# Minibinder replacements against an ABM domain-containing protein

The target is an ABM domain-containing protein from a Chloroflexota bacterium.

Target sequence: MSTEEVGMYGTIMRAKLKEGQQDAFRRFAQEQGSPAEASGWVSSEFAVEDKDPSRIVGIIRFKDKESYVKNANAPRTNDSYNQMLKFFEAPPEWIDVTYVAFQGEPLKEYMTAGATLTS

Starting binder sequence: GDEERFERNRRLRDEIHRLFVLLERRLADPQGTVAEAIELYRQMEAVEREMPPGSANARFARELRPEAAELIAQ

Predicted complex (target, then binder):
Amino acid sequence: MSTEEVGMYGTIMRAKLKEGQQDAFRRFAQEQGSPAEASGWVSSEFAVEDKDPSRIVGIIRFKDKESYVKNANAPRTNDSYNQMLKFFEAPPEWIDVTYVAFQGEPLKEYMTAGATLTS
Amino acid sequence: GDEERFERNRRLRDEIHRLFVLLERRLADPQGTVAEAIELYRQMEAVEREMPPGSANARFARELRPEAAELIAQ
Repeated sequence: MSTEEVGMYGTIMRAKLKEGQQDAFRRFAQEQGSPAEASGWVSSEFAVEDKDPSRIVGIIRFKDKESYVKNANAPRTNDSYNQMLKFFEAPPEWIDVTYVAFQGEPLKEYMTAGATLTS
Repeated sequence: GDEERFERNRRLRDEIHRLFVLLERRLADPQGTVAEAIELYRQMEAVEREMPPGSANARFARELRPEAAELIAQ
């Protein structure tokens, strides 16, 4: 039974990389690190679609909508996103969501691995 | 409030990015014309005027305009 993190807010974003940009984007993303305004930030996960590795999916969680919006409006966050957009064939698809449930046990291992990105 | 600013900022950022990508495609197209590229550039200027001055998105748009002008001049 998990009672954590119900009511978190964020987005599931999808974007397609320009041809030949996969390695450059991966390096860019790893160098940018976590959000500049991390108050309320819970996690950021990025994946590639199984059938098309040029399509990325971002899954971003904050403790609530207010903290998400504050980070999204921060100048440094906008600067980072604007640099990232140059890799995409089109603007991302944004699916802003309230996360209504979490059930799982592997989160600690996943979060630790994500937190030690360089190792 | 903050939510309305967030939604407007995302919309304007997406629009100027879409216009820039379309401009790149028109310039790369052997059948594209300079007139089409200039029209897209004018639309980018119009979107930039809706952005708050000094905002991160206004800076992004200002960086894109010179790049677009250089691409057109090729």

All structures and outcomes here are computed predictions, untested by experiment.

## The edges of the interface

The first mutant combines E24L and F60V. Binder Glu24, on helix 1, forms a salt bridge with target Lys18, while binder Phe60, on helix 3, rests against target Asn82 and Lys86. The pair makes for a worse predicted binder, so the starting design remains the current lead. The mutant cannot be placed reliably on the target. Leucine cannot keep the charge pairing and valine has less reach than phenylalanine, so either could be responsible.

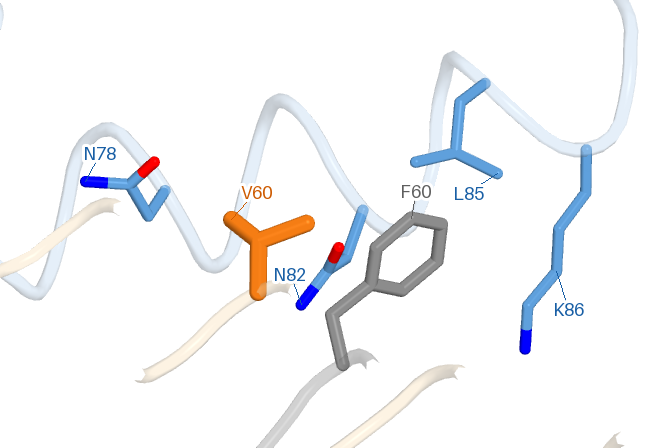
Binder replacement F60V, with the old side chain gray, the new one orange, and target Asn78, Asn82, Leu85 and Lys86 blue. Dashes in these pictures mark polar contacts in a single prediction; the text goes by what most predictions agree on, which may be fewer bonds.

Next come D2A and N57Q. Binder Asp2 makes a backbone hydrogen bond to target Asn73, and binder Asn57 grazes target Asn78 and Asn82. Predicted affinity increases, and this mutant becomes the current lead. In the binder, Ala2 keeps the backbone bond, Gln57 brushes target Ala72, Arg13 gains a hydrogen bond to target Asn82, and Phe60 reaches target Leu85. The helices may settle more snugly, though neither replacement can be credited alone.

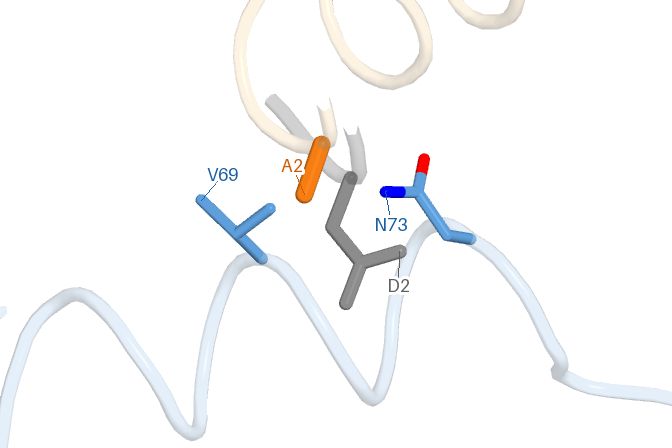
Binder replacement D2A beside target Val69 and Asn73.

R10F and E63L each exchange a charge for a hydrophobic group. Binder Arg10 lies against target Trp94 and pairs with Asp96; binder Glu63 hydrogen-bonds to target Gln83 and pairs with Lys86. Relative to the current lead, this mutant is predicted to bind worse. Phe10 turns to target Tyr81, and Leu63 only skims target Asn82 and Gln83. Binder Ala2 also loses target Asn73, and binder Phe6 loses target Val69. The new aromatic contact apparently cannot repay the lost salt bridges.

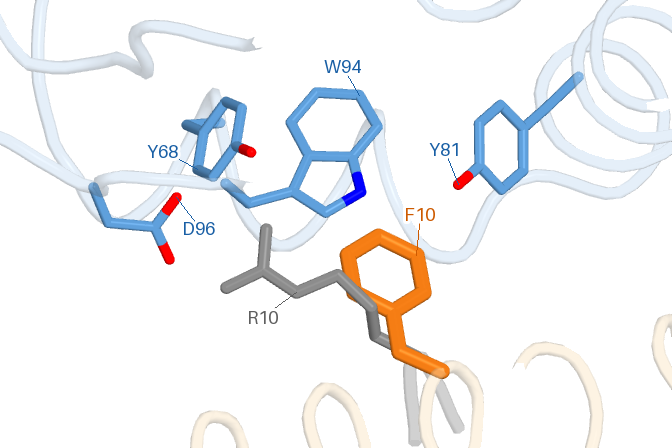
Binder replacement R10F among target Tyr68, Tyr81, Trp94 and Asp96.

A2G and E67F alter binder Ala2, whose backbone bonds to target Asn73, and binder Glu67, which lightly meets target Lys86. Computed affinity falls sharply, and no dependable bound arrangement emerges. Glycine could still make the backbone bond, so the contacts do not explain a loss this large. Extra flexibility in helix 1, or the removal of an acid near the target's lysine, may contribute.

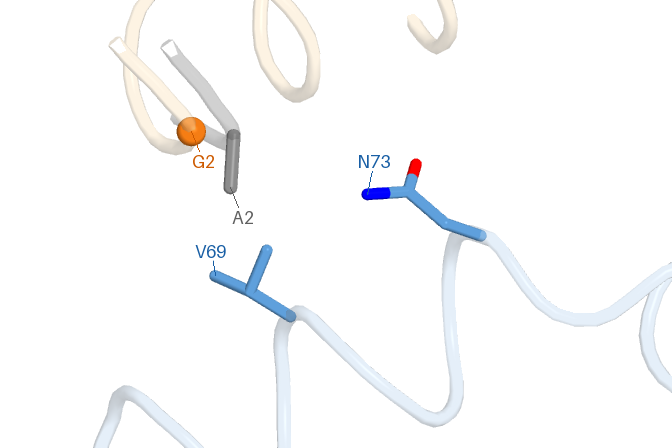
Binder replacement A2G near target Val69 and Asn73.

## Along helix 1 and across to helix 3

R10K is paired with R25Q. Binder Arg10 engages target Trp94 and Asp96, whereas binder Arg25 has only marginal contact with target Glu89. The prediction reads as a large loss in affinity, with the binder's position left uncertain. Lysine keeps the charge but lacks arginine's flat guanidinium group, which can lie against a ring while bonding to a carboxylate. That shape may matter, although R25Q could share the blame.

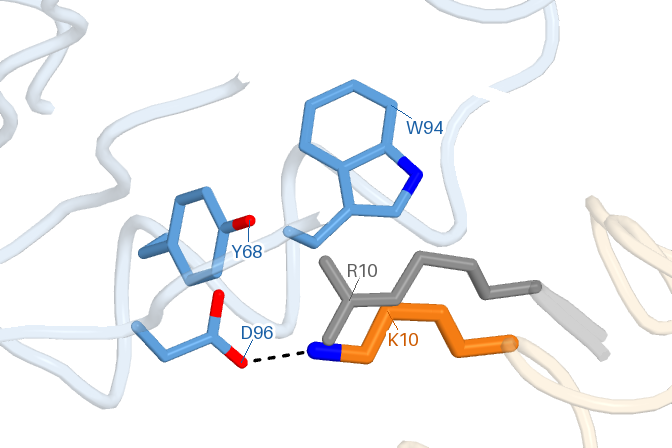
Binder replacement R10K with target Tyr68, Trp94 and Asp96.

H17N and R18V change neighbours on binder helix 1. Both old residues touch target Pro91, and His17 also leans on target Leu85 and hydrogen-bonds to its backbone. Together the replacements make for a far worse binder in the prediction, with no trustworthy complex. The smaller side chains probably cover this nonpolar patch poorly, and neither asparagine nor valine favours a helix.

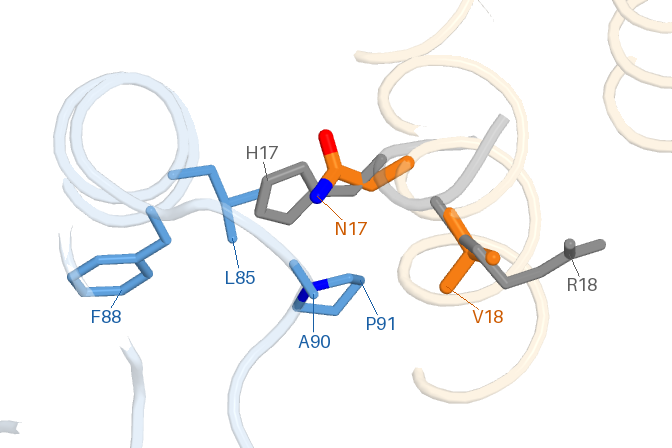
Binder replacements H17N and R18V facing target Leu85, Phe88, Ala90 and Pro91.

The next mutant carries A2E and E63L. Binder Ala2 has its backbone bond to target Asn73, and binder Glu63 holds target Gln83 and Lys86. Modelled affinity decreases against the current lead. Glu2 keeps the bond, but Leu63 finds no lasting partner and the binder shifts. Its Arg5, Arg13 and Ile16 pick up target Asn73, Trp94 and Pro91, respectively, while its Glu3, Arg10 and Arg13 lose their packing against target Lys65, Trp94 and Tyr81. With E63L again in a poorer mutant, the glutamate plausibly helps hold the binder in register.

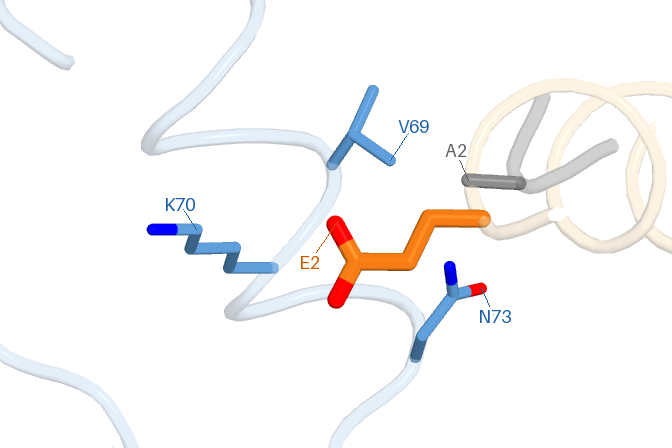
Binder replacement A2E beside target Val69, Lys70 and Asn73.

E24P and R59K involve binder Glu24, paired with target Lys18, and binder Arg59, which pairs with target Asp79 and bonds to the backbone of Pro75. This mutant is expected to bind much worse than the current lead, and its placement is unresolved. Proline removes a charge and may distort helix 1, while lysine may not span both of arginine's partners.

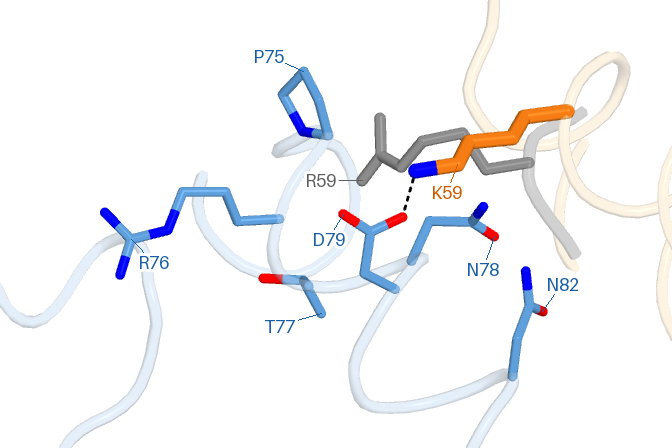
Binder replacement R59K near target Pro75, Asn78, Asp79 and Asn82.

## The centre of the interface

R10K now comes with R13Q. Binder Arg10 contacts target Trp94 and Asp96, and binder Arg13 lies along target Tyr81 and Leu85 while bonding to Asn82. Predicted affinity falls steeply, leaving no reliable contacts to inspect. Both mutants containing R10K fare badly, which casts suspicion on the lysine without isolating it.

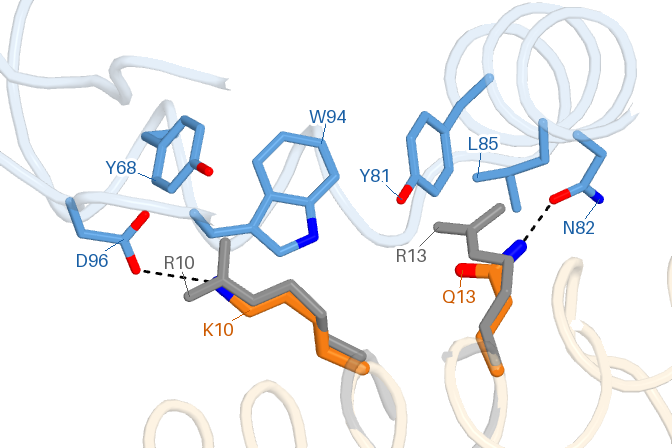
Binder replacements R13Q and R10K among target Tyr81, Asn82, Leu85, Trp94 and Asp96.

R10L and D14E both sit by target Trp94. Binder Arg10 lies against that ring and pairs with target Asp96; binder Asp14 hydrogen-bonds to the ring and touches target Pro91. The computed result is a large loss in affinity, without a credible docking. Leucine cannot form the salt bridge, and the longer glutamate may overshoot the position that suits aspartate.

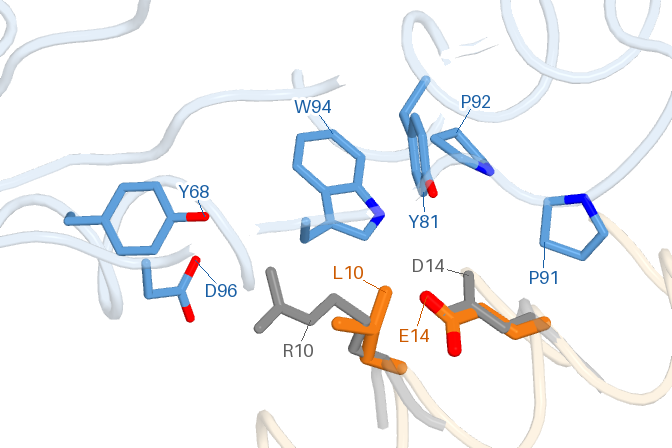
Binder replacements R10L and D14E with target Tyr81, Pro91, Trp94 and Asp96.

H17W arrives with L22E. Binder His17 touches target Leu85 and Pro91 and bonds to the Leu85 backbone, while binder Leu22 has no persistent target contact. The pair makes for a far better predicted binder and becomes the current lead. Trp17 spreads across target Lys18, Leu85, Lys86, Ala90 and Pro91, with hydrogen bonds to the backbones of Leu85 and Phe88. Binder Asp14 adds a bond to target Tyr81. The indole probably fills this site more fully while retaining a ring NH donor, though an indirect contribution from Glu22 cannot be excluded.

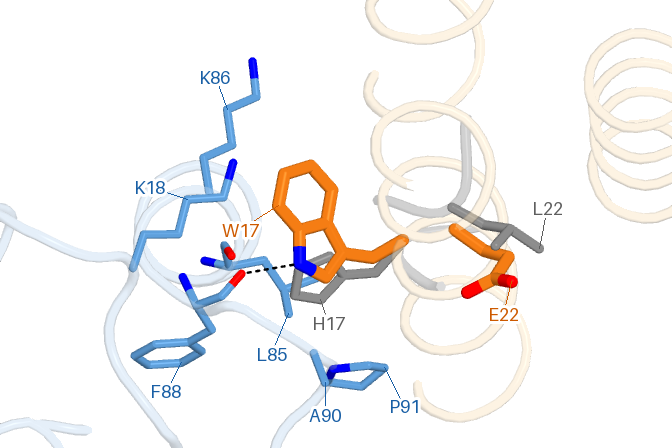
Binder replacements H17W and L22E, shown with target Lys18, Leu85, Lys86, Phe88, Ala90 and Pro91.

R10F and F60Y follow. Binder Arg10 still meets target Trp94 and Asp96, and binder Phe60 sits against target Asn82, Leu85 and Lys86. Relative to the current lead, the mutant is predicted to bind far worse, and no well-defined complex forms. Losing the arginine is again a likely cost, and the tyrosine hydroxyl may also be hard to accommodate.

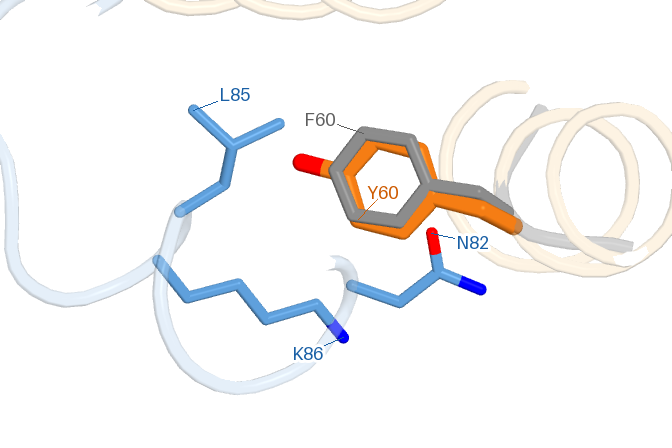
Binder replacement F60Y, laid onto the earlier design's pose, with target Asn82, Leu85 and Lys86.

## The early turns of helix 1 and the rim

E7Y and T33S change binder Glu7 on helix 1 and Thr33 in a loop, neither of which contacts the target consistently. Predicted affinity increases, and both replacements enter the current lead. Tyr7 hydrogen-bonds to target Tyr9 and rests against target Lys65, while Ser33 remains uninvolved. Binder Gln57 gains a bond to target Asn78. The tyrosine seems the likelier contributor because it extends the interface.

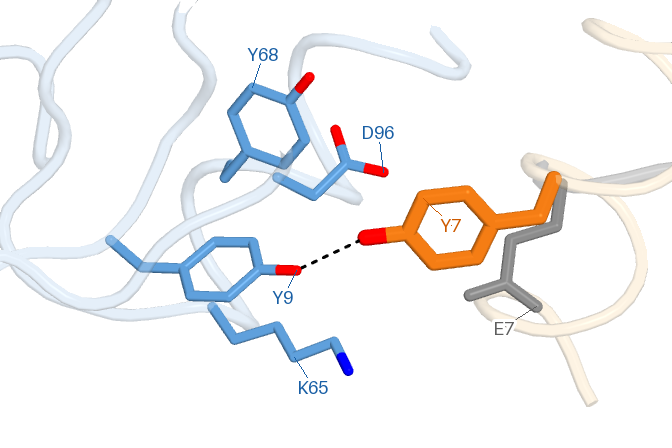
Binder replacement E7Y near target Tyr9, Lys65, Tyr68 and Asp96.

R5V is combined with R13Q. Binder Arg5 has no stable target partner at this stage; binder Arg13 bonds to target Asn78 and Asn82 and lies along Tyr81 and Leu85. Computed affinity rises, making this the current lead. Val5 just reaches target Asn73, and Gln13 bonds to target Asn82 and the Asn78 backbone while staying against Tyr81.

Elsewhere, binder Phe6 gains a backbone bond to target Asn73, and binder Asp14 settles against target Tyr81. Binder Tyr7 trades its earlier contacts for a hydrogen bond to target Lys65, and binder Trp17 leaves target Lys18. A neutral amide appears to suit the target's asparagines, which suggests that the earlier loss with R13Q owed more to R10K, although the surrounding sequence now differs.

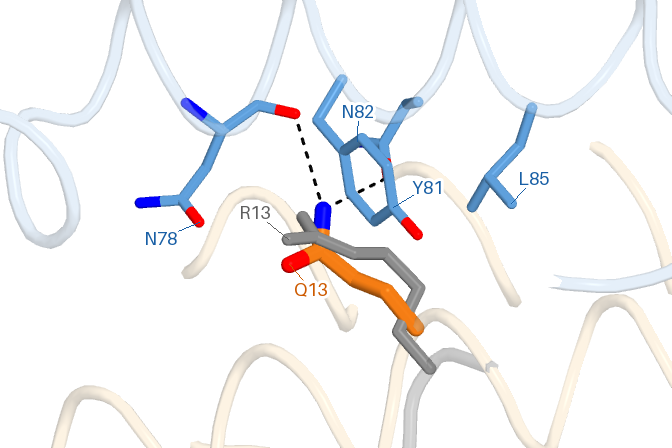
Binder replacement R13Q facing target Asn78, Tyr81, Asn82 and Leu85.

N9M and E63V replace binder Asn9, in faint contact with target Asn73 and Asn78, and binder Glu63, paired with target Lys86. The prediction points to a loss in affinity. Neither new side chain keeps a steady hold on the target. As in the E63L mutants, the missing salt bridge is a plausible cause.

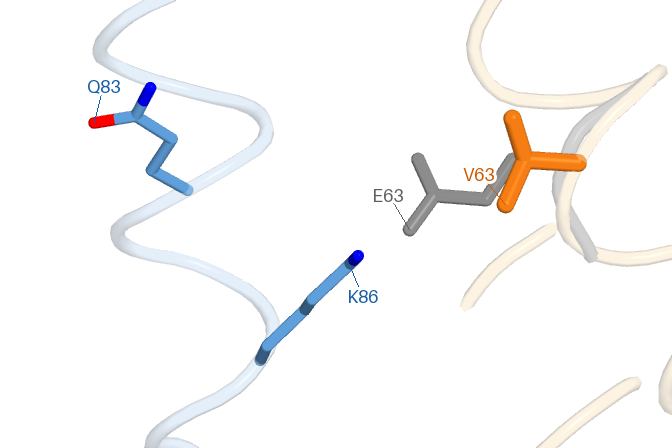
Binder replacement E63V beside target Gln83 and Lys86.

F6W and V21E alter binder Phe6, which nestles against target Tyr68, Val69 and Ala72 and bonds through its backbone to Asn73, and binder Val21, which grazes target Phe88 and Glu89. They make for a far worse predicted binder whose placement is unclear. Tryptophan may be too bulky for this patch, and Glu21 may be repelled by target Glu89.

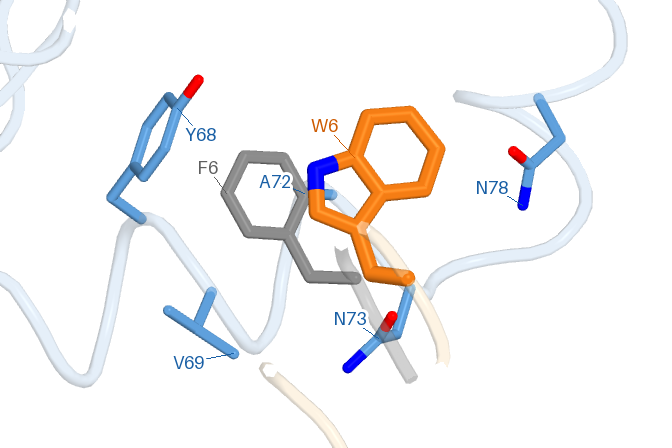
Binder replacement F6W among target Tyr68, Val69, Ala72, Asn73 and Asn78.

## The whole interface

The best design carries D2A, R5V, E7Y, R13Q, H17W, L22E, T33S and N57Q. It is predicted to bind far better than the start, and its interface is modelled with confidence.

Final binder sequence: GAEEVFYRNRRLQDEIWRLFVELERRLADPQGSVAEAIELYRQMEAVEREMPPGSAQARFARELRPEAAELIAQ

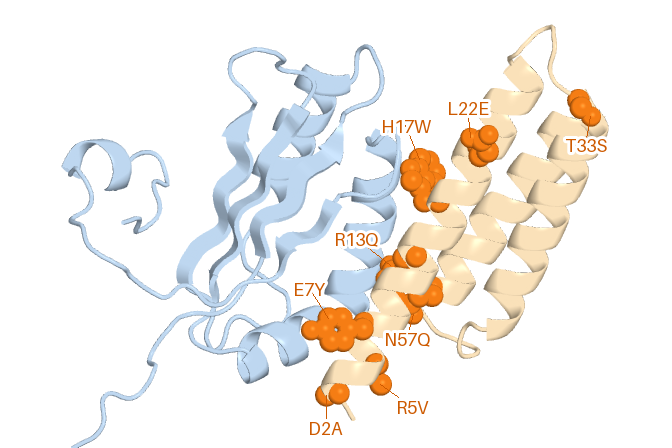
The final complex, with the target pale blue, the binder pale orange, and side chains that differ from the start as orange spheres.

The predictions favour a binder whose helix 1 carries most of the interface, although every replacement came paired and individual preferences remain inferences. On that helix they favour Phe6 against target Tyr68, Val69 and Ala72, Arg10 across target Trp94 and Asp96, and a short acid, Asp14, bonding to target Tyr81 and Trp94. Binder position 17 suits a large aromatic donor, tryptophan, between target Leu85 and Pro91. Binder Tyr7 by target Lys65 and binder Gln13 by target Asn78 and Asn82 also belong to improved designs.

On helix 3, the predictions favour keeping binder Phe60 against target Asn82, Leu85 and Lys86. Around the rim, they favour complementary charges, with binder Glu3, Glu24, Arg59 and Glu63 meeting target Lys65, Lys18, Asp79 and Lys86, respectively.

They argue against replacing binder Arg10, even with lysine, making position 63 hydrophobic, shrinking position 17, or putting glycine or proline into helix 1. Extra aromatic bulk appears useful only where the target has room: it accompanies a large predicted gain at binder position 17, but large predicted losses at positions 6 and 60.